Fitting a nanobody to a charged helical surface of a DUF465 protein

How does a binder grip a helical surface where charged side chains lie beside nonpolar ones? It must cover the hydrocarbon while leaving each charge a partner or access to water. Here the target is a DUF465 domain-containing protein from Leucothrix, and the binder is a nanobody.

Target sequence: MKLKKLIETADTLFNTEESDRNKRKKNIKKVLKKLRKQQSKLTESLSDNEIDSESRETIEKKLALTKMHRQNGVDILKEMKAESAESSAEESK

Starting nanobody: QVQLVESGGGLVQAGGSLRLSCTASGYTGYIYRMAWYRQAPGKERELVAAIFDTGNTEYADSVKGRFTISRDNTKNTVSLQMDSLKPEDTAVYYCNARAFGASGLYEYDFWGQGTQVTVSS

The two are predicted to dock like this:
Amino acid sequence: MKLKKLIETADTLFNTEESDRNKRKKNIKKVLKKLRKQQSKLTESLSDNEIDSESRETIEKKLALTKMHRQNGVDILKEMKAESAESSAEESK
Amino acid sequence: QVQLVESGGGLVQAGGSLRLSCTASGYTGYIYRMAWYRQAPGKERELVAAIFDTGNTEYADSVKGRFTISRDNTKNTVSLQMDSLKPEDTAVYYCNARAFGASGLYEYDFWGQGTQVTVSS
Repeated sequence: MKLKKLIETADTLFNTEESDRNKRKKNIKKVLKKLRKQQSKLTESLSDNEIDSESRETIEKKLALTKMHRQNGVDILKEMKAESAESSAEESK
Repeated sequence: QVQLVESGGGLVQAGGSLRLSCTASGYTGYIYRMAWYRQAPGKERELVAAIFDTGNTEYADSVKGRFTISRDNTKNTVSLQMDSLKPEDTAVYYCNARAFGASGLYEYDFWGQGTQVTVSS
């Protein structure tokens, strides 16, 4: 999957409400796995001393965008975990 | 609204030093690059130094070895240490931030108002 399409998919997934929490959680985890792979690929590209400064800046920008969306997905999973723990505590009372 | 607030400009003798500082406030998105540009009268604005969120830096050839850019990501603050200043460093220095919005859909390019640096011989 090209980075542009992966970013669009992540953005749509993170900003669209899904009533099935397990489906949403599964899809977020799937996208996060792809974002981690892209982050590693882009990081390796930056270690290439032969790339010119324009290409280096483009890679830096893509890496930053990847890291931002990865963090957004992580934050959503944290929020979902906190909500689930809160609901379980409420039900056991 | 994002504000870039610059400080540290002024008048200094050749061979002296100044430290510029710039803080981005009011921003909720992701700043991935901060930089200093400068513009002398009759010249185009030019990059002086840039730093990415990776810590990688870029410098104009004319300032290498004399200027050092650094970033405090916890405060979205960038600094430019300018040593061994020369009269040709006289310019208005502008802080710049490149960022994504909160959703990552939009890219933004923010500029400060500029701070005058004058190096007398």

All structures and binding effects here are computed, so experiments might show something different. Numbering runs sequentially along each chain and follows no antibody scheme. Each mutant is compared with the parent sequence, meaning the best design so far. Mutations are always in the binder, whose loops are CDR1, CDR2 and CDR3.

1. Q: How does predicted binding shift, if at all, with Y32A? A: It shifts sharply downward. In CDR1, Y32 rests against target K61 and A64; with alanine, no reliable bound arrangement emerges. A methyl group probably cannot replace the ring's broad surface.

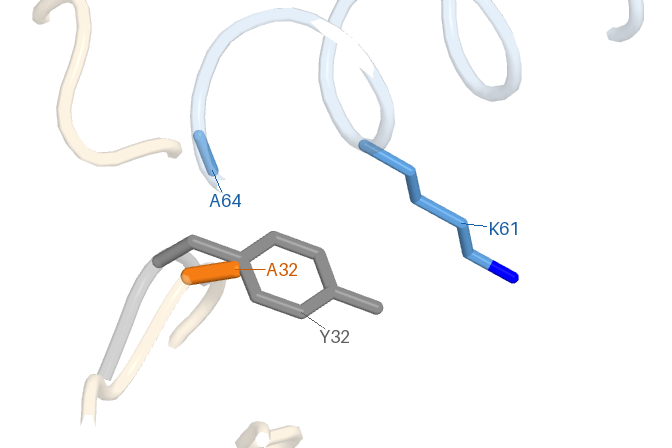
Y32A beside target K61 and A64, with the old side chain gray, the new one orange and target residues blue. Only one of the repeated predictions is pictured each time, with dashes for its possible hydrogen bonds; the text follows the consensus of the predictions, so the two can differ.

2. Q: Does F100L gain or lose predicted affinity? A: Neither, to any clear degree. In CDR3, leucine covers target K61, A64 and L65 just as phenylalanine does, suggesting that this patch accepts nonpolar bulk without an aromatic ring.

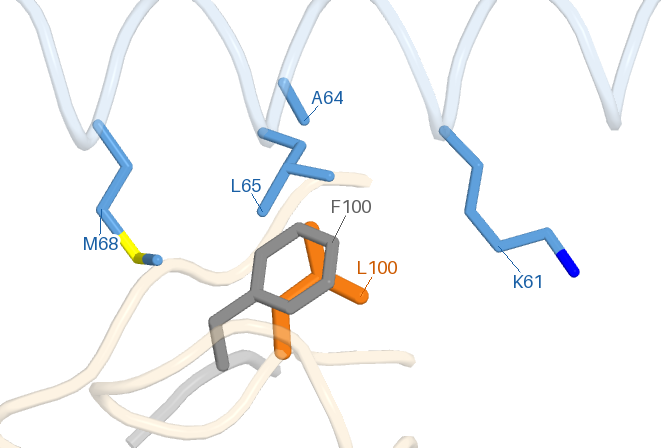
F100L with target K61, A64, L65 and M68.

3. Q: Rank Y32F against the parent sequence: which is predicted to bind more strongly? A: They look equivalent. The ring still meets target K61 and A64, so the hydroxyl seems dispensable. Binder R98 comes near the similarly positive K61 without an evident net cost.

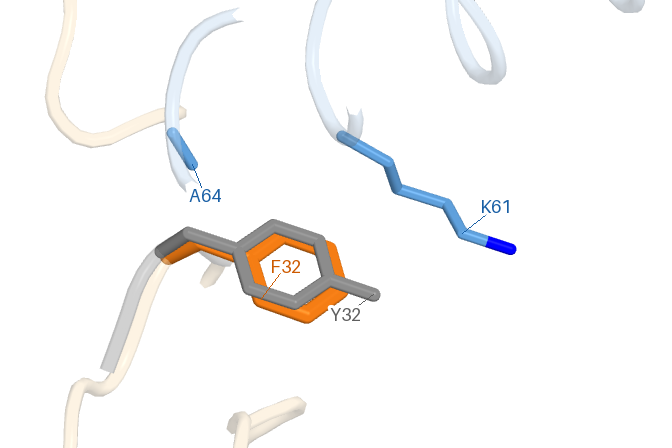
Y32F with target K61 and A64.

4. Q: Does F52W favour or disfavour binding in the model? A: It favours predicted binding, and this mutant becomes the parent sequence. Both CDR2 rings lie against target E57 and E60, while binder E107 loses its packing against K61. The larger indole may cover the glutamates' hydrocarbon stems more fully.

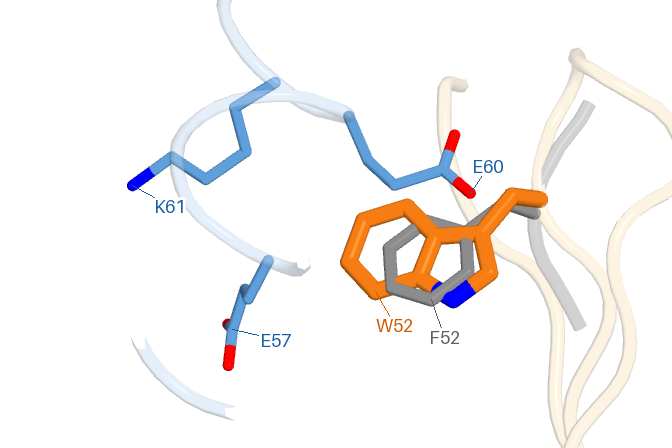
F52W with target E57, E60 and K61.

5. Q: How is F100M predicted to fare against the target? A: Far worse. Methionine keeps the contact with target L65 but lets go of K61 and A64. Since leucine reaches the whole patch, shape probably matters as well as hydrophobicity, and a slender, flexible chain fits poorly.

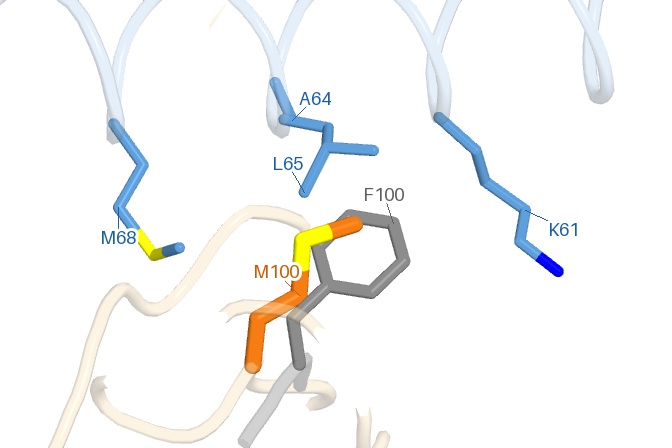
F100M with target K61, A64, L65 and M68.

6. Q: Compare Y32F with the parent sequence, now carrying W52: which is expected to bind more tightly? A: Again they look equivalent. Phenylalanine preserves the contacts with target K61 and A64, and binder R98 again approaches K61. The parent sequence keeps Y32.

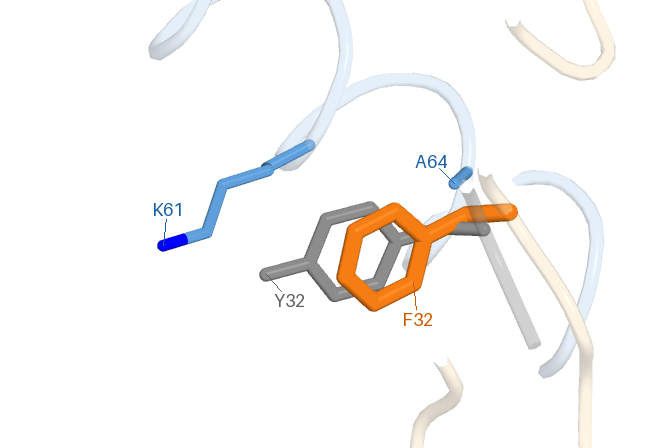
Y32F beside target K61 and A64.

7. Q: Which way does S103G move predicted binding? A: It hardly moves, so S103 stays. In the parent sequence this CDR3 serine only grazes target D11, M68 and H69. Glycine makes a backbone hydrogen bond to H69, and binder W52 gains contact with K61. The serine side chain apparently contributes little.

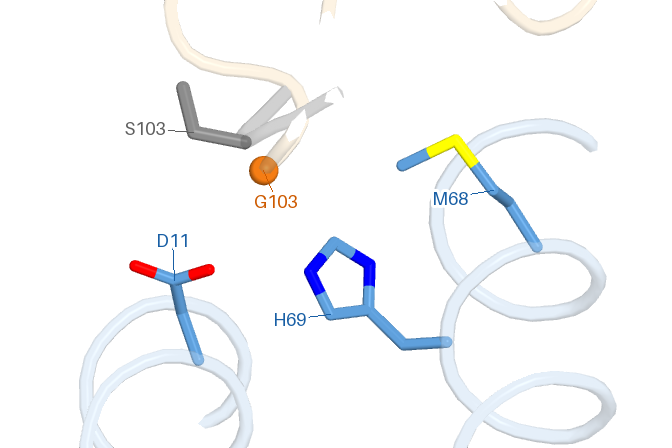
S103G with target D11, M68 and H69.

8. Q: Is T54S expected to gain or lose affinity? A: It gains greatly in the prediction, making F52W/T54S the parent sequence. In CDR2, threonine hydrogen-bonds to target E60 and presses against E60 and L63; serine keeps only the hydrogen bond. Lost packing does not explain a gain, though removing the methyl may relieve crowding.

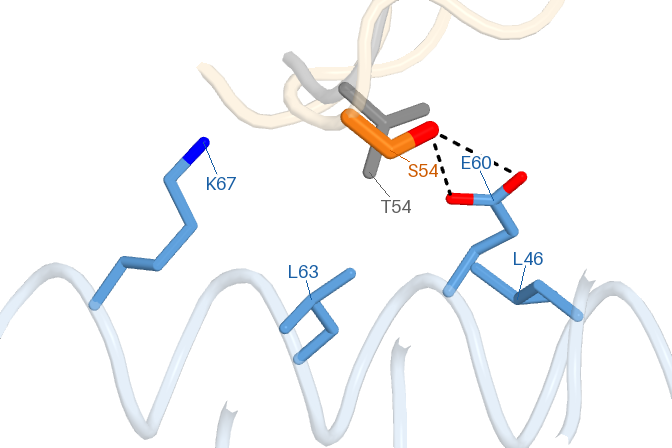
T54S with target L46, E60, L63 and K67.

9. Q: Which ranks higher for predicted binding, E107I or the parent sequence? A: The parent sequence. E107 in CDR3 forms a salt bridge with target K61, whereas isoleucine only brushes that lysine. Binder D53 also loses contact with A64. A nonpolar side chain seems a poor substitute for the charge pair.

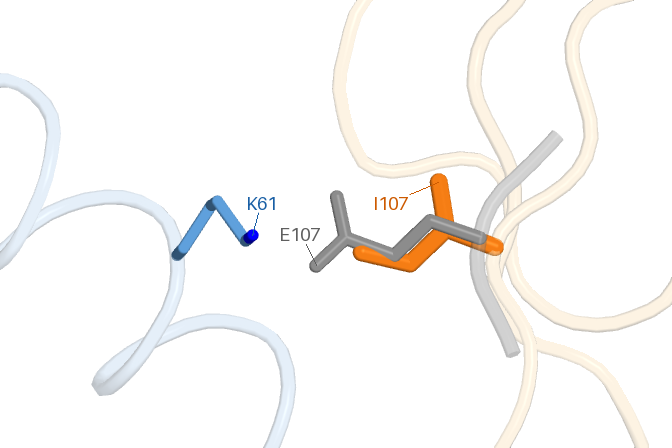
E107I with target K61.

10. Q: Does Y30E help or hinder modelled binding? A: It hinders it. Y30 in CDR1 spans target A64 and M68, but glutamate holds only M68, and binder D53 loses its backbone hydrogen bond to K67. A carboxylate is probably ill suited to this nonpolar patch.

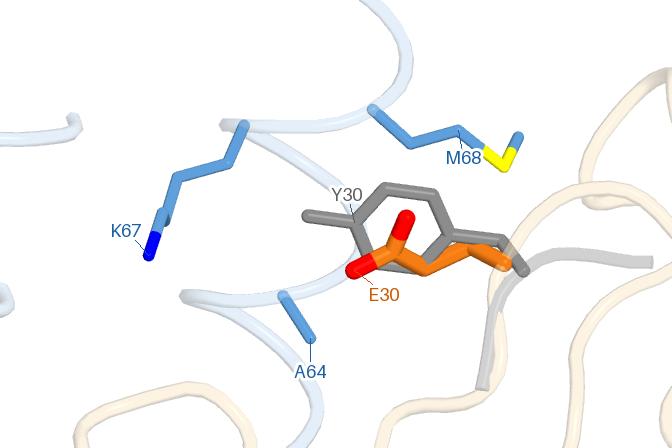
Y30E with target A64, K67 and M68.

11. Q: How does E107W fare in predicted binding? A: It fares worse. The salt bridge to target K61 gives way to a glancing contact. Binder R98 also loses its bridge to target E57, which binder E58 now approaches with like charge. As with isoleucine, bulk appears not to make up for the missing acid.

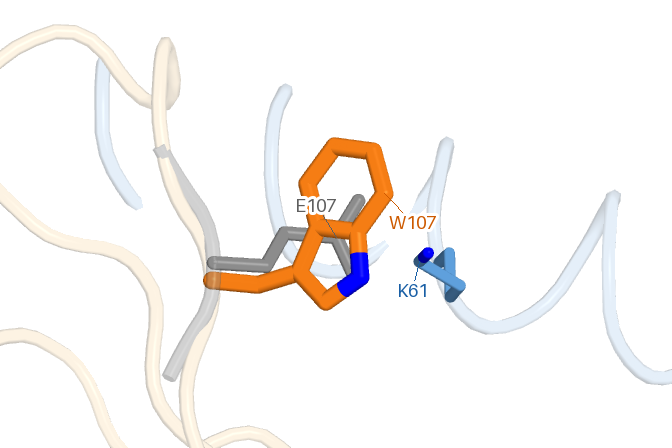
E107W with target K61.

12. Q: Is W52Y or the parent sequence predicted to bind more tightly? A: The parent sequence, by a wide margin. Tyrosine still meets target E57 and E60, and binder E107 regains packing against K61. However, binder D53 loses its A64 contact and its backbone hydrogen bond to K67, so the smaller ring may seat CDR2 differently.

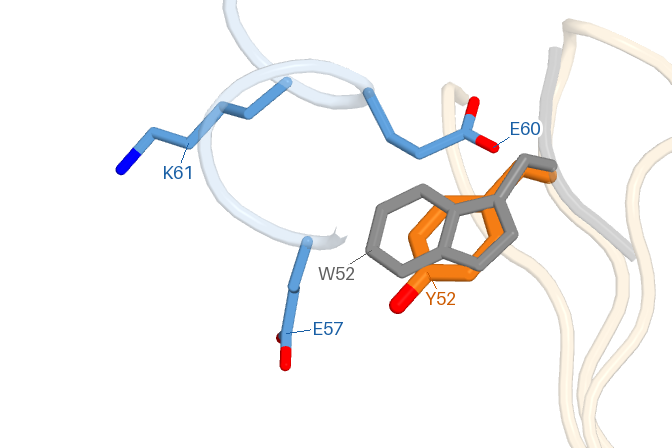
W52Y with target E57, E60 and K61.

13. Q: What shift in binding is computed for Y30R? A: A downward one. Arginine retains target M68, loses A64 and brings positive charge near K67, to which binder D53 loses its backbone hydrogen bond. Both charges tried here do worse, suggesting that the neutral ring's coverage is what counts.

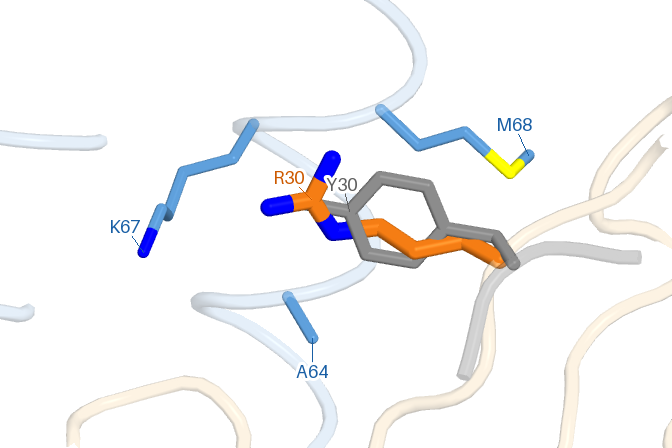
Y30R with target A64, K67 and M68.

14. Q: Does predicted affinity rise or fall with S54K? A: It falls steeply. Serine hydrogen-bonds to target E60, and although lysine could in principle pair with that acid, the mutant has no dependable modelled placement. The long chain may not fit.

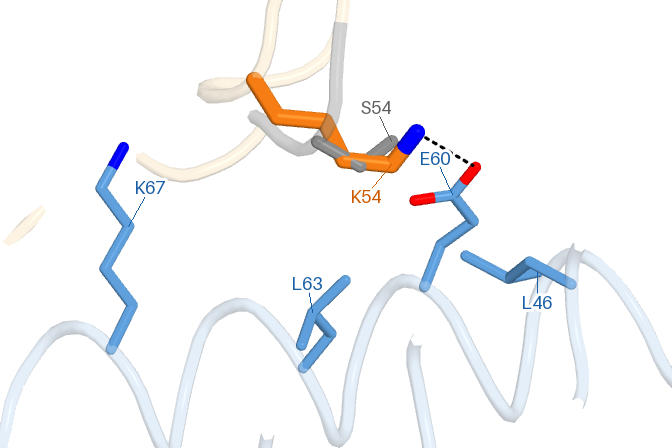
S54K with target L46, E60, L63 and K67.

15. Q: Rank Y32Q and the parent sequence by expected binding. A: The parent sequence is far ahead. Glutamine only skims target K61 and A64. Binder D53 loses A64, binder F100 loses K61, and binder R98 nears K61's like charge. Together with the alanine and phenylalanine results, this suggests that a ring here supports the neighbouring contacts too.

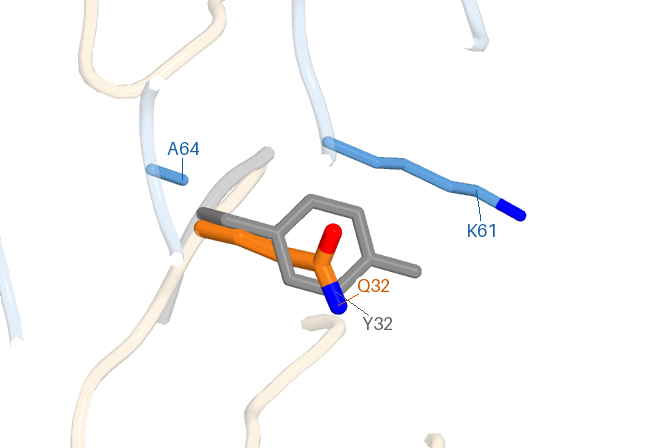
Y32Q with target K61 and A64.

16. Q: Is the reversion W52F favourable or unfavourable for predicted binding? A: Strongly unfavourable. Phenylalanine still touches target E57 and E60, but binder D53 slips off A64, as it does with tyrosine. The indole's extra size seems to matter with S54 present as well.

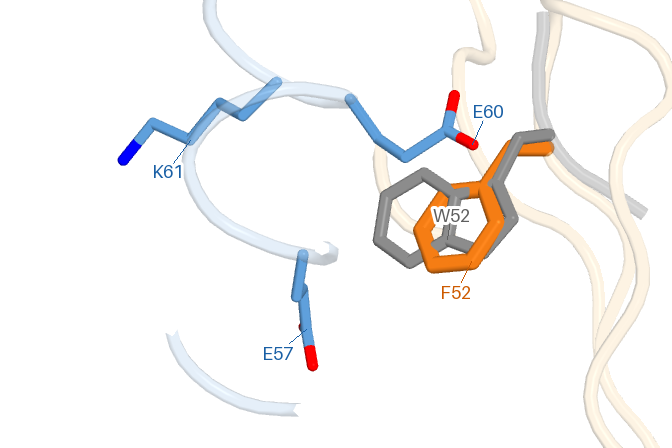
W52F with target E57, E60 and K61.

17. Q: How is S54R expected to fare? A: Worse. Arginine replaces the hydrogen bond to target E60 with a salt bridge and reaches L63, while binder E107 gains packing against K61. But binder D53 loses its backbone hydrogen bond to K67, and binder E58 nears the likewise acidic target E57. As with threonine and lysine, extra size may outweigh any added attraction.

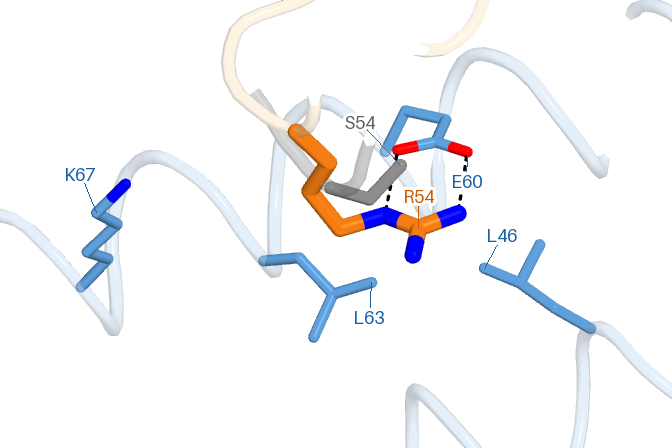
S54R with target L46, E60, L63 and K67.

18. Q: Which binds more tightly in the model, F100E or the parent sequence? A: The parent sequence is predicted to, by far. Its F100 covers target K61, A64, L65 and M68, whereas glutamate yields no trustworthy complex. Burying a charge on this largely nonpolar patch is probably too costly, even beside a lysine.

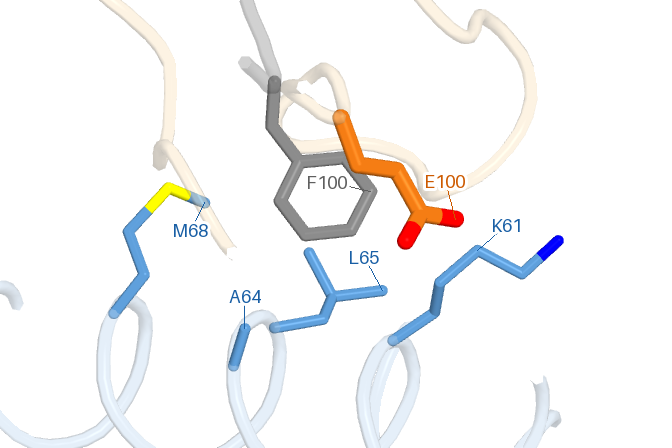
F100E with target K61, A64, L65 and M68.

The best design overall is F52W/T54S. It is predicted to bind far better than the starting nanobody, and its modelled interface is moderately confident.

Final sequence: QVQLVESGGGLVQAGGSLRLSCTASGYTGYIYRMAWYRQAPGKERELVAAIWDSGNTEYADSVKGRFTISRDNTKNTVSLQMDSLKPEDTAVYYCNARAFGASGLYEYDFWGQGTQVTVSS

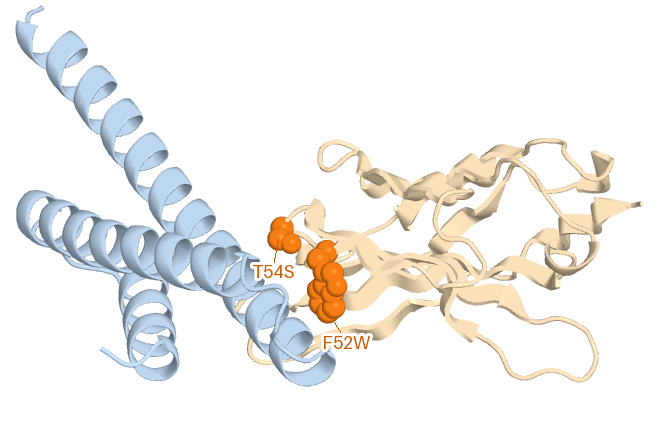
The whole final complex, with the target pale blue, the binder pale orange and the side chains changed by F52W/T54S as orange spheres.

What, then, does this target want? Over its K61, A64, L65 and M68, the predictions favour broad, uncharged binder side chains: tyrosine at 30, tyrosine or phenylalanine at 32, and phenylalanine at 100, with leucine comparable in the starting background. Beside target E57 and E60, they favour tryptophan at binder position 52 and a small hydrogen-bonding serine at 54. They also favour an acid at binder position 107 to pair with target K61, while 103 accepts serine or glycine.

The final model further pairs binder D53 with target K67, N56 with E60 and R98 with E57, although no mutant tests those binder positions directly. The predictions argue against either charge at binder position 30, losing the ring at 32, smaller rings at 52, larger side chains at 54, methionine or glutamate at 100, and nonpolar replacements at 107.